User: The target is Cu-Zn superoxide dismutase.

Target sequence: MVNAIAVLQGAAAAVFGYVSFHQCGPNDSTAIFANLTGVPPGKHGLHVHQYGDLTNGCDSLGGHYNPFNHTHGGPTDKIRHVGDFGNVEVGEDGTAIFKLNMENVNLLGPHSIIGRGVVLHSGEDDLGQGDSPDSKTTGNAGTRLACGVIGFPSETTN

Starting binder: DEDEEEDEEEMEEMMEMFTEEELEVIEETYEQAKKVIGKRLARRQMMMQMRYHVANPKARKARLKHARRVAAQ

Predicted starting complex, target first:
Amino acid sequence: MVNAIAVLQGAAAAVFGYVSFHQCGPNDSTAIFANLTGVPPGKHGLHVHQYGDLTNGCDSLGGHYNPFNHTHGGPTDKIRHVGDFGNVEVGEDGTAIFKLNMENVNLLGPHSIIGRGVVLHSGEDDLGQGDSPDSKTTGNAGTRLACGVIGFPSETTN
Amino acid sequence: DEDEEEDEEEMEEMMEMFTEEELEVIEETYEQAKKVIGKRLARRQMMMQMRYHVANPKARKARLKHARRVAAQ
Repeated sequence: MVNAIAVLQGAAAAVFGYVSFHQCGPNDSTAIFANLTGVPPGKHGLHVHQYGDLTNGCDSLGGHYNPFNHTHGGPTDKIRHVGDFGNVEVGEDGTAIFKLNMENVNLLGPHSIIGRGVVLHSGEDDLGQGDSPDSKTTGNAGTRLACGVIGFPSETTN
Repeated sequence: DEDEEEDEEEMEEMMEMFTEEELEVIEETYEQAKKVIGKRLARRQMMMQMRYHVANPKARKARLKHARRVAAQ
């Protein structure tokens, strides 16, 4: 049973909150939960990025974490990046509450997302179904509104 | 300590800008976040949420409308 947490904050925006992860055992699905405030209305892509490097804000996190050399897709696609979590839908109140269970997202082992980045994007992820080549890499989700690094929570988070 | 006092004063000033009903909604979000990210970061999220609503009156109205709808159920 493993938990992980990323606190997300924006470089210049009012977005703040967290993404949490829970996995019972190896090869089990991972429960992903997000609670973010200050998010503009609309759909916003949420992805795991390769690095946990915040030395240049969200940009130093690099591209999507892609240990299997797949193209970008949606959360239910067999061919996708490990952290292709799809879209968080945000209403007029600017609050993003998101819950997803995903296969092949691991908190331990060689392809663990621990130490990697999480990014909430400015725009809608086209889930690999757009008309441009970028659909297969970034999903055309736009700029990076908020980001954080995935780590193990301390026992005080309860 | 000086930075913490300034933050507390800003929080108090910000809270005065909201109605009691709005503050109850904000506190609910705070209590949920506190269980996951702890008191300090949950207070930061609460402050940033209030700043967002001051700057975005439509979002502020939508939050209260949603809360009233849920409470009527």

Advisor: All structures and binding effects here are computed, not measured, and could be mistaken.

User: In the first step, binder A33 grazes target Y18, I37 packs on target I5 and Y18, and R63 salt-bridges target D93. A33T/I37M/R63L: keep or toss, binding-wise?

Advisor: Either; predicted binding is about the same, so the starting design remains the incumbent. T33 rests on target Y18, and M37 covers target V7, F16, G17 and Y18. That wider packing may offset the lost salt bridge.

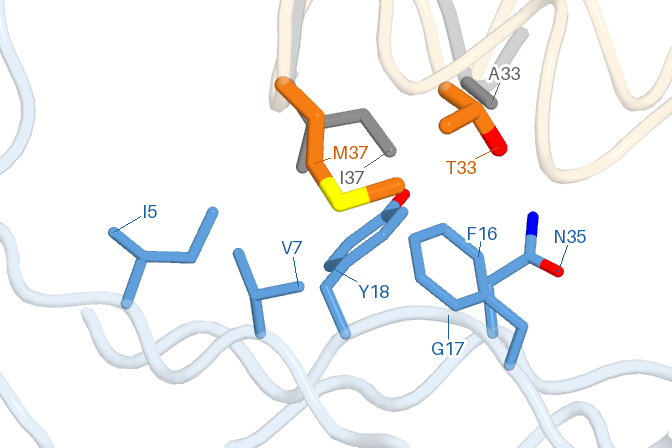
I37M and A33T near target F16 and Y18, with old side chains gray, new ones orange and target residues blue. In every panel, a dashed line is a polar contact in that particular model; only those that persist from model to model count as bonds in the text.

User: K35 brushes the target's C-terminus, and R44 lies against target F16. Assess whether K35P/R44K is likely to gain or lose affinity.

Advisor: Likely to gain; it becomes the incumbent. K44 stays on target F16 and hydrogen-bonds to target Q9, perhaps because lysine's reach suits that spot. Binder Q32 also bonds to target N35. P35 makes no lasting contact, and neither edit can claim sole credit.

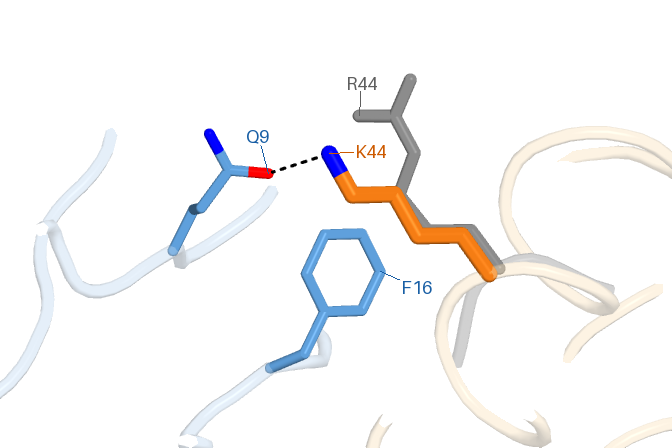
R44K beside target Q9 and F16.

User: Q45 hydrogen-bonds to the target backbone at F16 and N35, Q49 touches target T37, and R63 pairs with target D93. Does Q45E/Q49F/R63K improve binding, or is it a liability?

Advisor: It's a major predicted liability, with no reliable bound structure. Glutamate cannot donate hydrogen bonds as glutamine does, and may bury a charge, though the other edits could contribute.

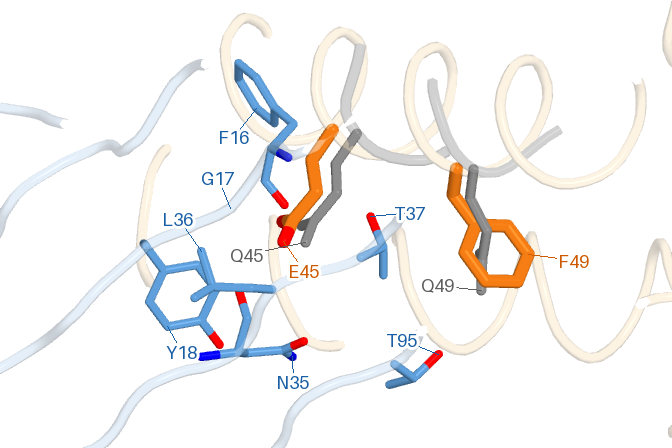
Q45E and Q49F near target F16, N35 and T37.

User: V36 sits on target Y18, and A59 on target D93. Is V36M/A59K a stronger binder?

Advisor: No, it's predicted to be far weaker, with no clear docking position. Lysine's charge should suit aspartate, so crowding by either longer side chain seems a likelier cause.

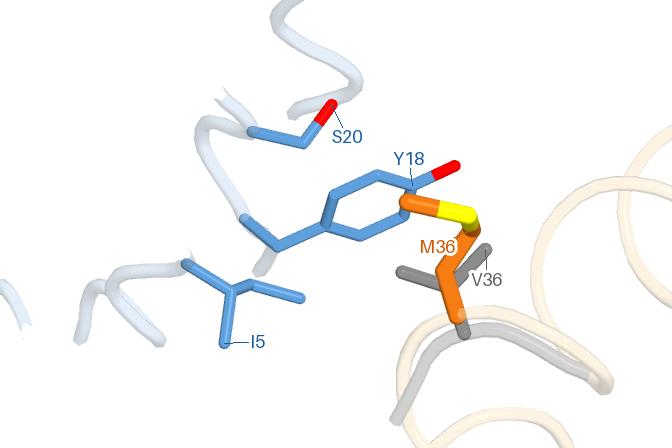
V36M near target I5 and Y18.

User: T29 skims target T37, while K44 contacts target Q9 and F16. T29N/K44P: keep or toss?

Advisor: Toss; predicted binding worsens sharply, and the placement becomes uncertain. Proline cannot supply lysine's hydrogen bond and probably distorts helix 3.

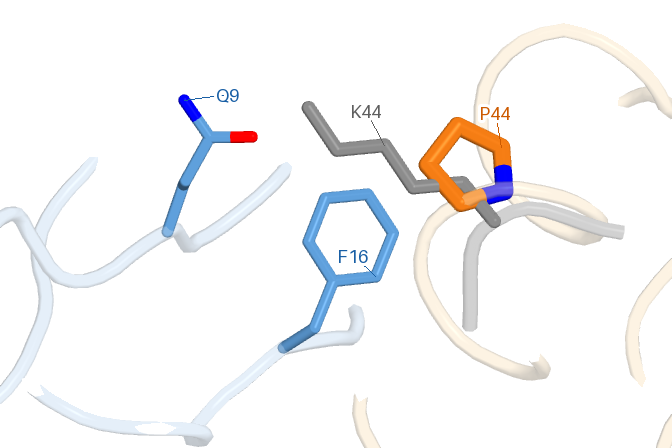
K44P beside target Q9 and F16.

User: Q45 also packs on target F16 and T37, and R63 holds target D93. Assess whether Q45L/R63T is likely to gain or lose affinity.

Advisor: Likely to lose a great deal; no convincing complex emerges. Leucine gives up the backbone bonds and threonine the salt bridge, plausibly weakening two patches at once.

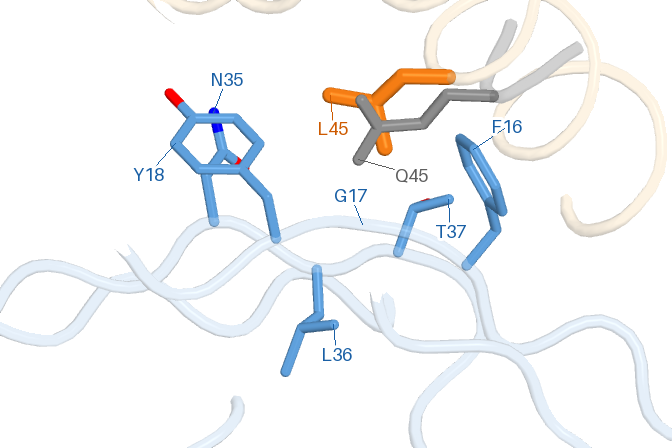
Q45L near target F16, N35 and T37.

User: A62 nestles against target E92 and D93, beside the R63 salt bridge. Does A62V/R63E help, or is it a liability?

Advisor: It's a severe liability in the prediction, which settles on no binding mode. Glutamate probably repels this acidic target loop, and valine may crowd it.

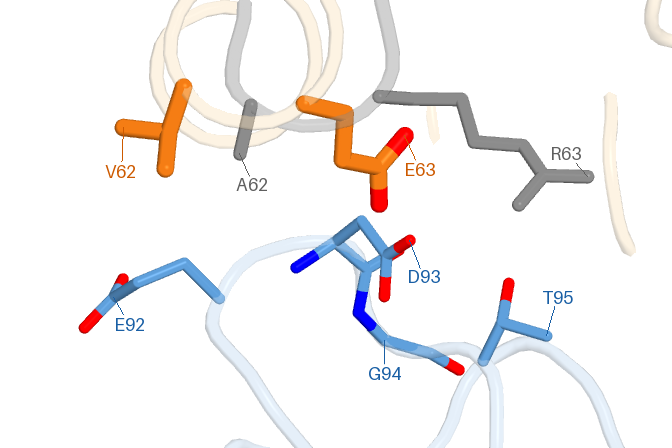
R63E and A62V by target E92 and D93.

User: I37 touches target I5 and Y18, Q45 target F16, N35 and T37, and A59 target D93. Is I37L/Q45W/A59E a stronger binder?

Advisor: No, it's predicted to be much weaker and lacks a trustworthy fit. Tryptophan may be too large, or E59 may repel target D93.

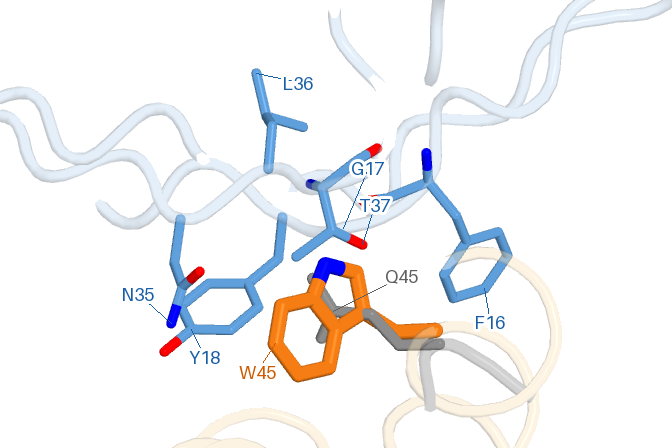
Q45W near target F16, Y18 and T37.

User: Q32 bonds to target N35, Y52 rests on target A14 and G38, and A59 meets target D93. Q32R/Y52H/A59R: keep or toss?

Advisor: Toss; modelled binding falls steeply, leaving the interface undefined. Histidine offers less packing surface than tyrosine, and position 59 is again enlarged, but the effects cannot be separated.

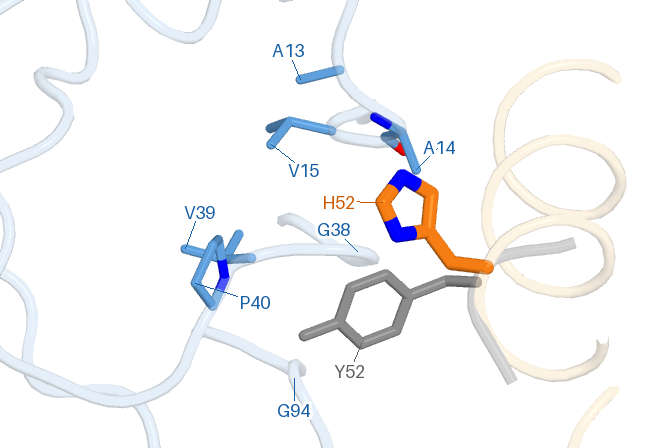
Y52H near target A14, G38 and V39.

User: Q32 has that bond to target N35, and H53 only grazes target D93. Assess whether Q32E/H53D is likely to gain or lose affinity.

Advisor: Likely neither; affinity probably holds, and the incumbent stays. E32 loses the bond and D53 makes no persistent contact, suggesting both positions are peripheral. Binder R63 trades its salt bridge for hydrogen bonds to target T95 and the D93 backbone.

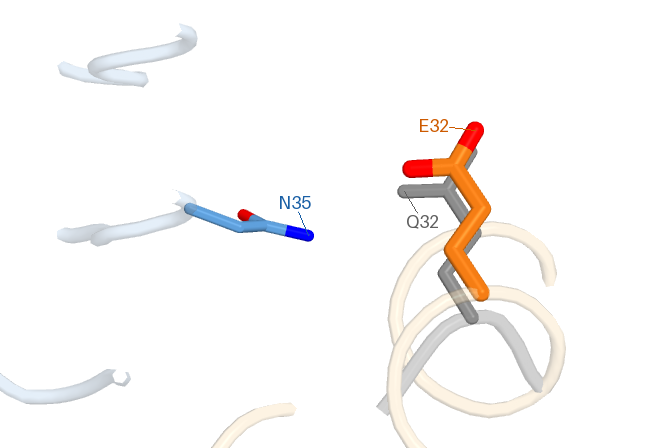
Q32E beside target N35.

User: T29 lightly touches target T37, and K58 target E92. Does T29Q/K58R improve binding, or is it a liability?

Advisor: It's a predicted liability. Q29 bonds to target N35 and R58 salt-bridges target E92, while binder Q32 loses its bond to target N35. These contacts don't explain the decline.

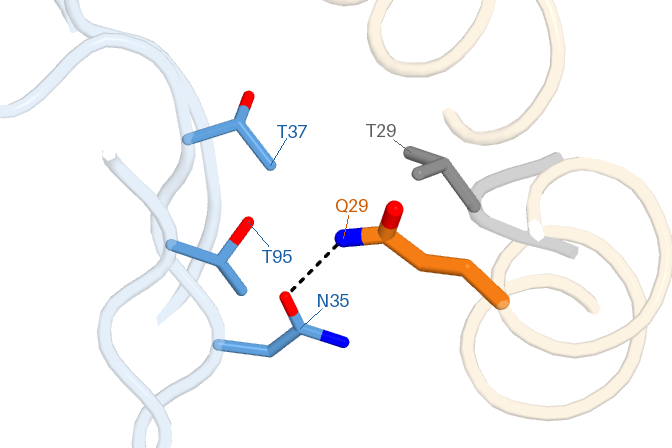
T29Q near target N35, T37 and T95.

User: M48 packs on target A14 and F16, and R63 pairs with target D93. Is M48I/R63Y a stronger binder?

Advisor: No, it's predicted to be weaker. I48 keeps the same partners, and Y63 touches target D93 without a salt bridge. Binder Q32 and Q45 each lose a hydrogen bond. Since leucine at 63 was tolerated, the missing charge is probably not the whole explanation.

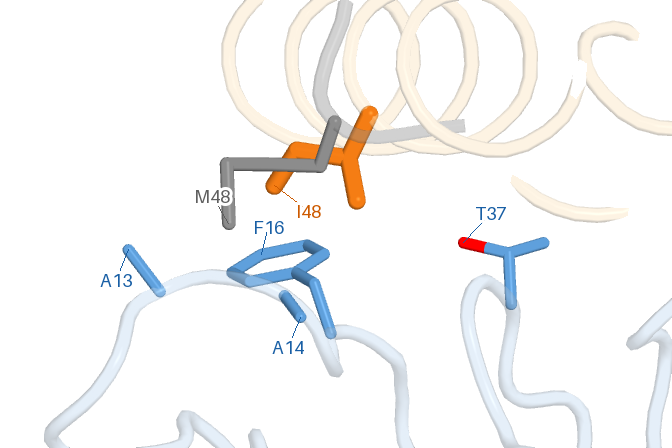
M48I near target A14 and F16.

User: M48 lies on target A14 and F16, while H66 has no regular partner. M48V/H66K: keep or toss?

Advisor: Keep; predicted binding improves, giving a new incumbent. V48 packs on target V15 and F16, and K66 salt-bridges target D93. Binder I37 now reaches target F16, and Y52 target V39. Compact valine may let the helix settle closer while lysine complements the acidic loop, but neither is tested alone.

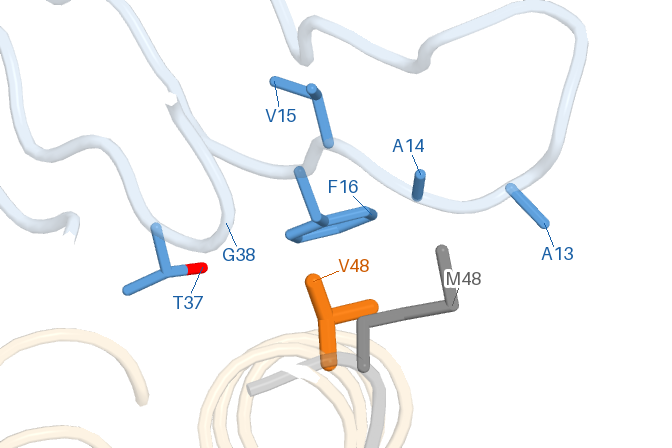
M48V near target V15, F16 and T37.

User: Q45 now bonds to target N35 and packs on target F16 and T37; K65 has no stable contact. Assess whether Q45F/K65R is likely to gain or lose affinity.

Advisor: Likely neither; predicted affinity holds, so the incumbent is unchanged. F45 spreads over the target strands at F16 to Y18 and N35 to T37, while R65 stays unengaged. The flat ring may repay the lost hydrogen bonds through packing.

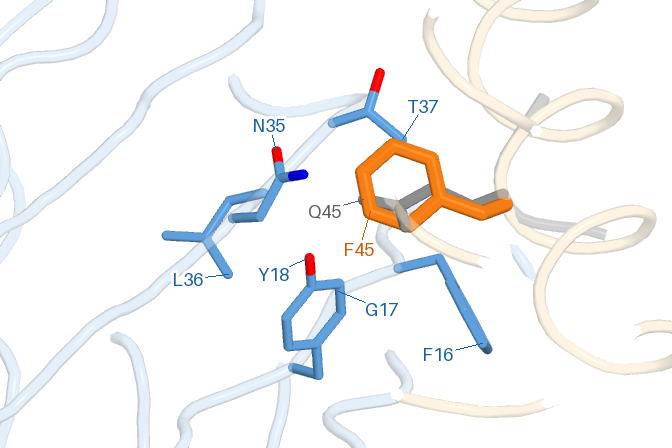
Q45F over target F16, G17, N35 and T37.

User: Q32 and A33 both skim target Y18, and Q45 bonds to target N35. Does Q32E/A33V/Q45F improve binding, or is it a liability?

Advisor: It improves predicted binding and becomes the incumbent. F45 again spans both strands, V33 brushes target Y18 and N35, and E32 has no lasting partner. Binder V48 and Q49 gain contacts with target T37. Q32E and Q45F each appeared in neutral variants, so V33 or the combination may be responsible.

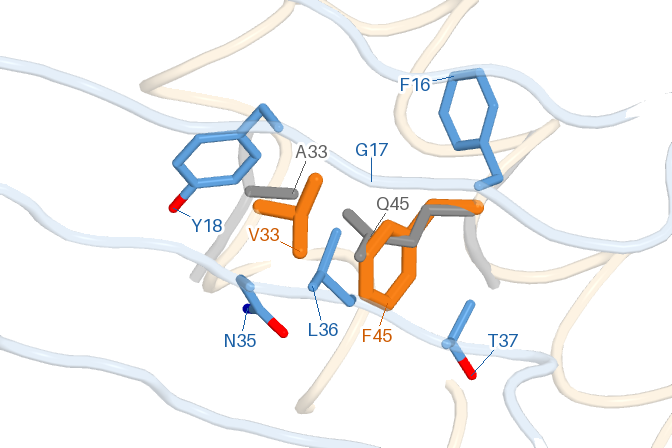
Q45F and A33V near target F16, Y18 and N35.

User: V48 packs on target V15, F16 and T37, and K66 pairs with target D93. Is V48N/K66R a stronger binder?

Advisor: No, it's predicted to be weaker. R66 keeps the salt bridge and bonds to target T95. N48 bonds to the target's A14 backbone but leaves target V15 and T37, so trading nonpolar packing for a polar group is the likelier cost.

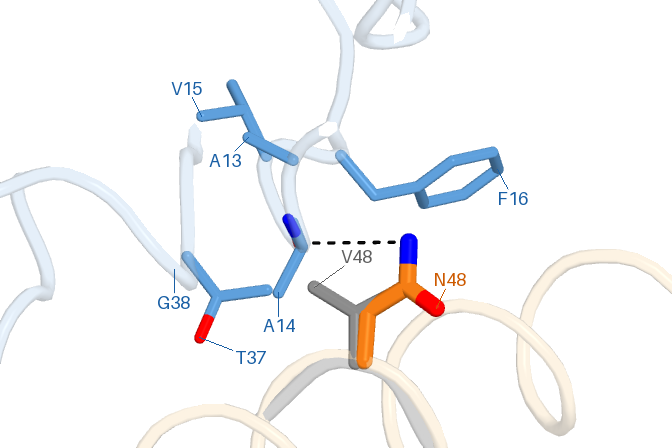
V48N near target A14, V15, F16 and T37.

User: K39 leans on target N158, and A59 on target D93. K39H/A59R: keep or toss?

Advisor: Toss; predicted binding is far worse, with no dependable arrangement. Every larger residue tried at 59 accompanies such a collapse, whatever its charge. That suggests limited room, although other edits are always present.

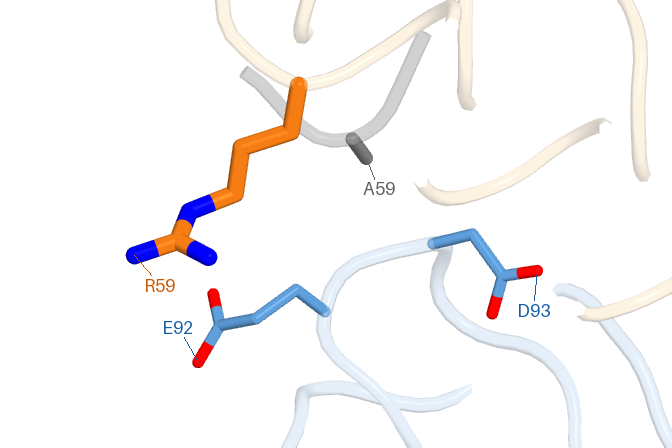
A59R beside target E92 and D93.

User: P35 has no regular contact, K44 meets target Q9 and F16, and R51 grazes target A13. Assess whether P35A/K44E/R51G is likely to gain or lose affinity.

Advisor: Likely neither; affinity probably holds, and the incumbent stays. E44 shifts to target V15, while A35 and G51 make no consistent contact. The bond to target Q9 therefore looks dispensable, which points to helix distortion as proline's problem at 44.

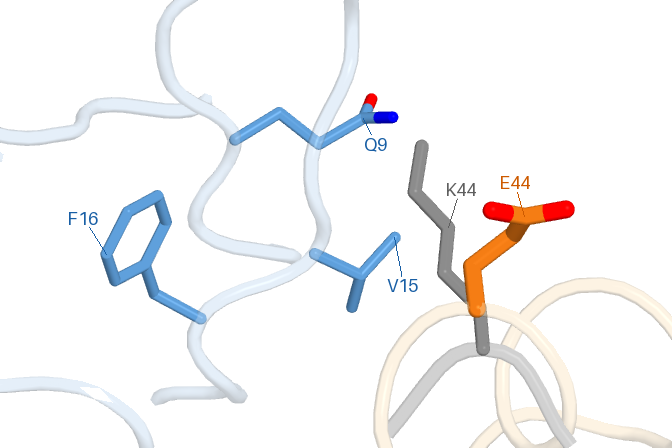
K44E near target Q9, V15 and F16.

User: Which design is best overall, and what does this target want?

Advisor: The best carries Q32E/A33V/K35P/R44K/Q45F/M48V/H66K and is predicted to bind far better than the starting design.

Final binder: DEDEEEDEEEMEEMMEMFTEEELEVIEETYEEVKPVIGKRLARKFMMVQMRYHVANPKARKARLKKARRVAAQ

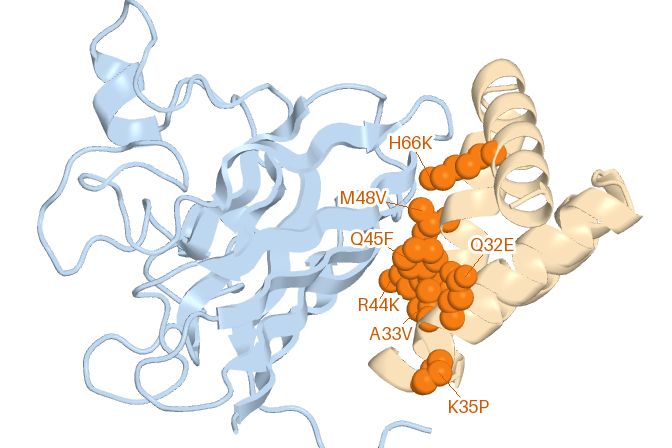
The final complex, with the target pale blue, the binder pale orange and changed side chains as orange spheres.

The predictions favor nonpolar packing across the target's strands. Binder V36 and I37 cover target Y18, while L41, F45 and V48 gather around target F16. Position 45 accommodates hydrogen-bonding glutamine or flat phenylalanine, and 48 does best in designs with compact valine. Binder Q49 bonds to target T37, and Y52 lies against the target loop at G38 and V39.

At the target's acidic E92 and D93, the predictions favor small alanines at binder 59 and 62, with positive side chains at 63 and 66, though 63 can tolerate leucine. They disfavor bulk at 59, negative charge at 63, proline at 44, asparagine at 48, and glutamate, leucine or tryptophan at 45. Each warning is an inference from combined edits.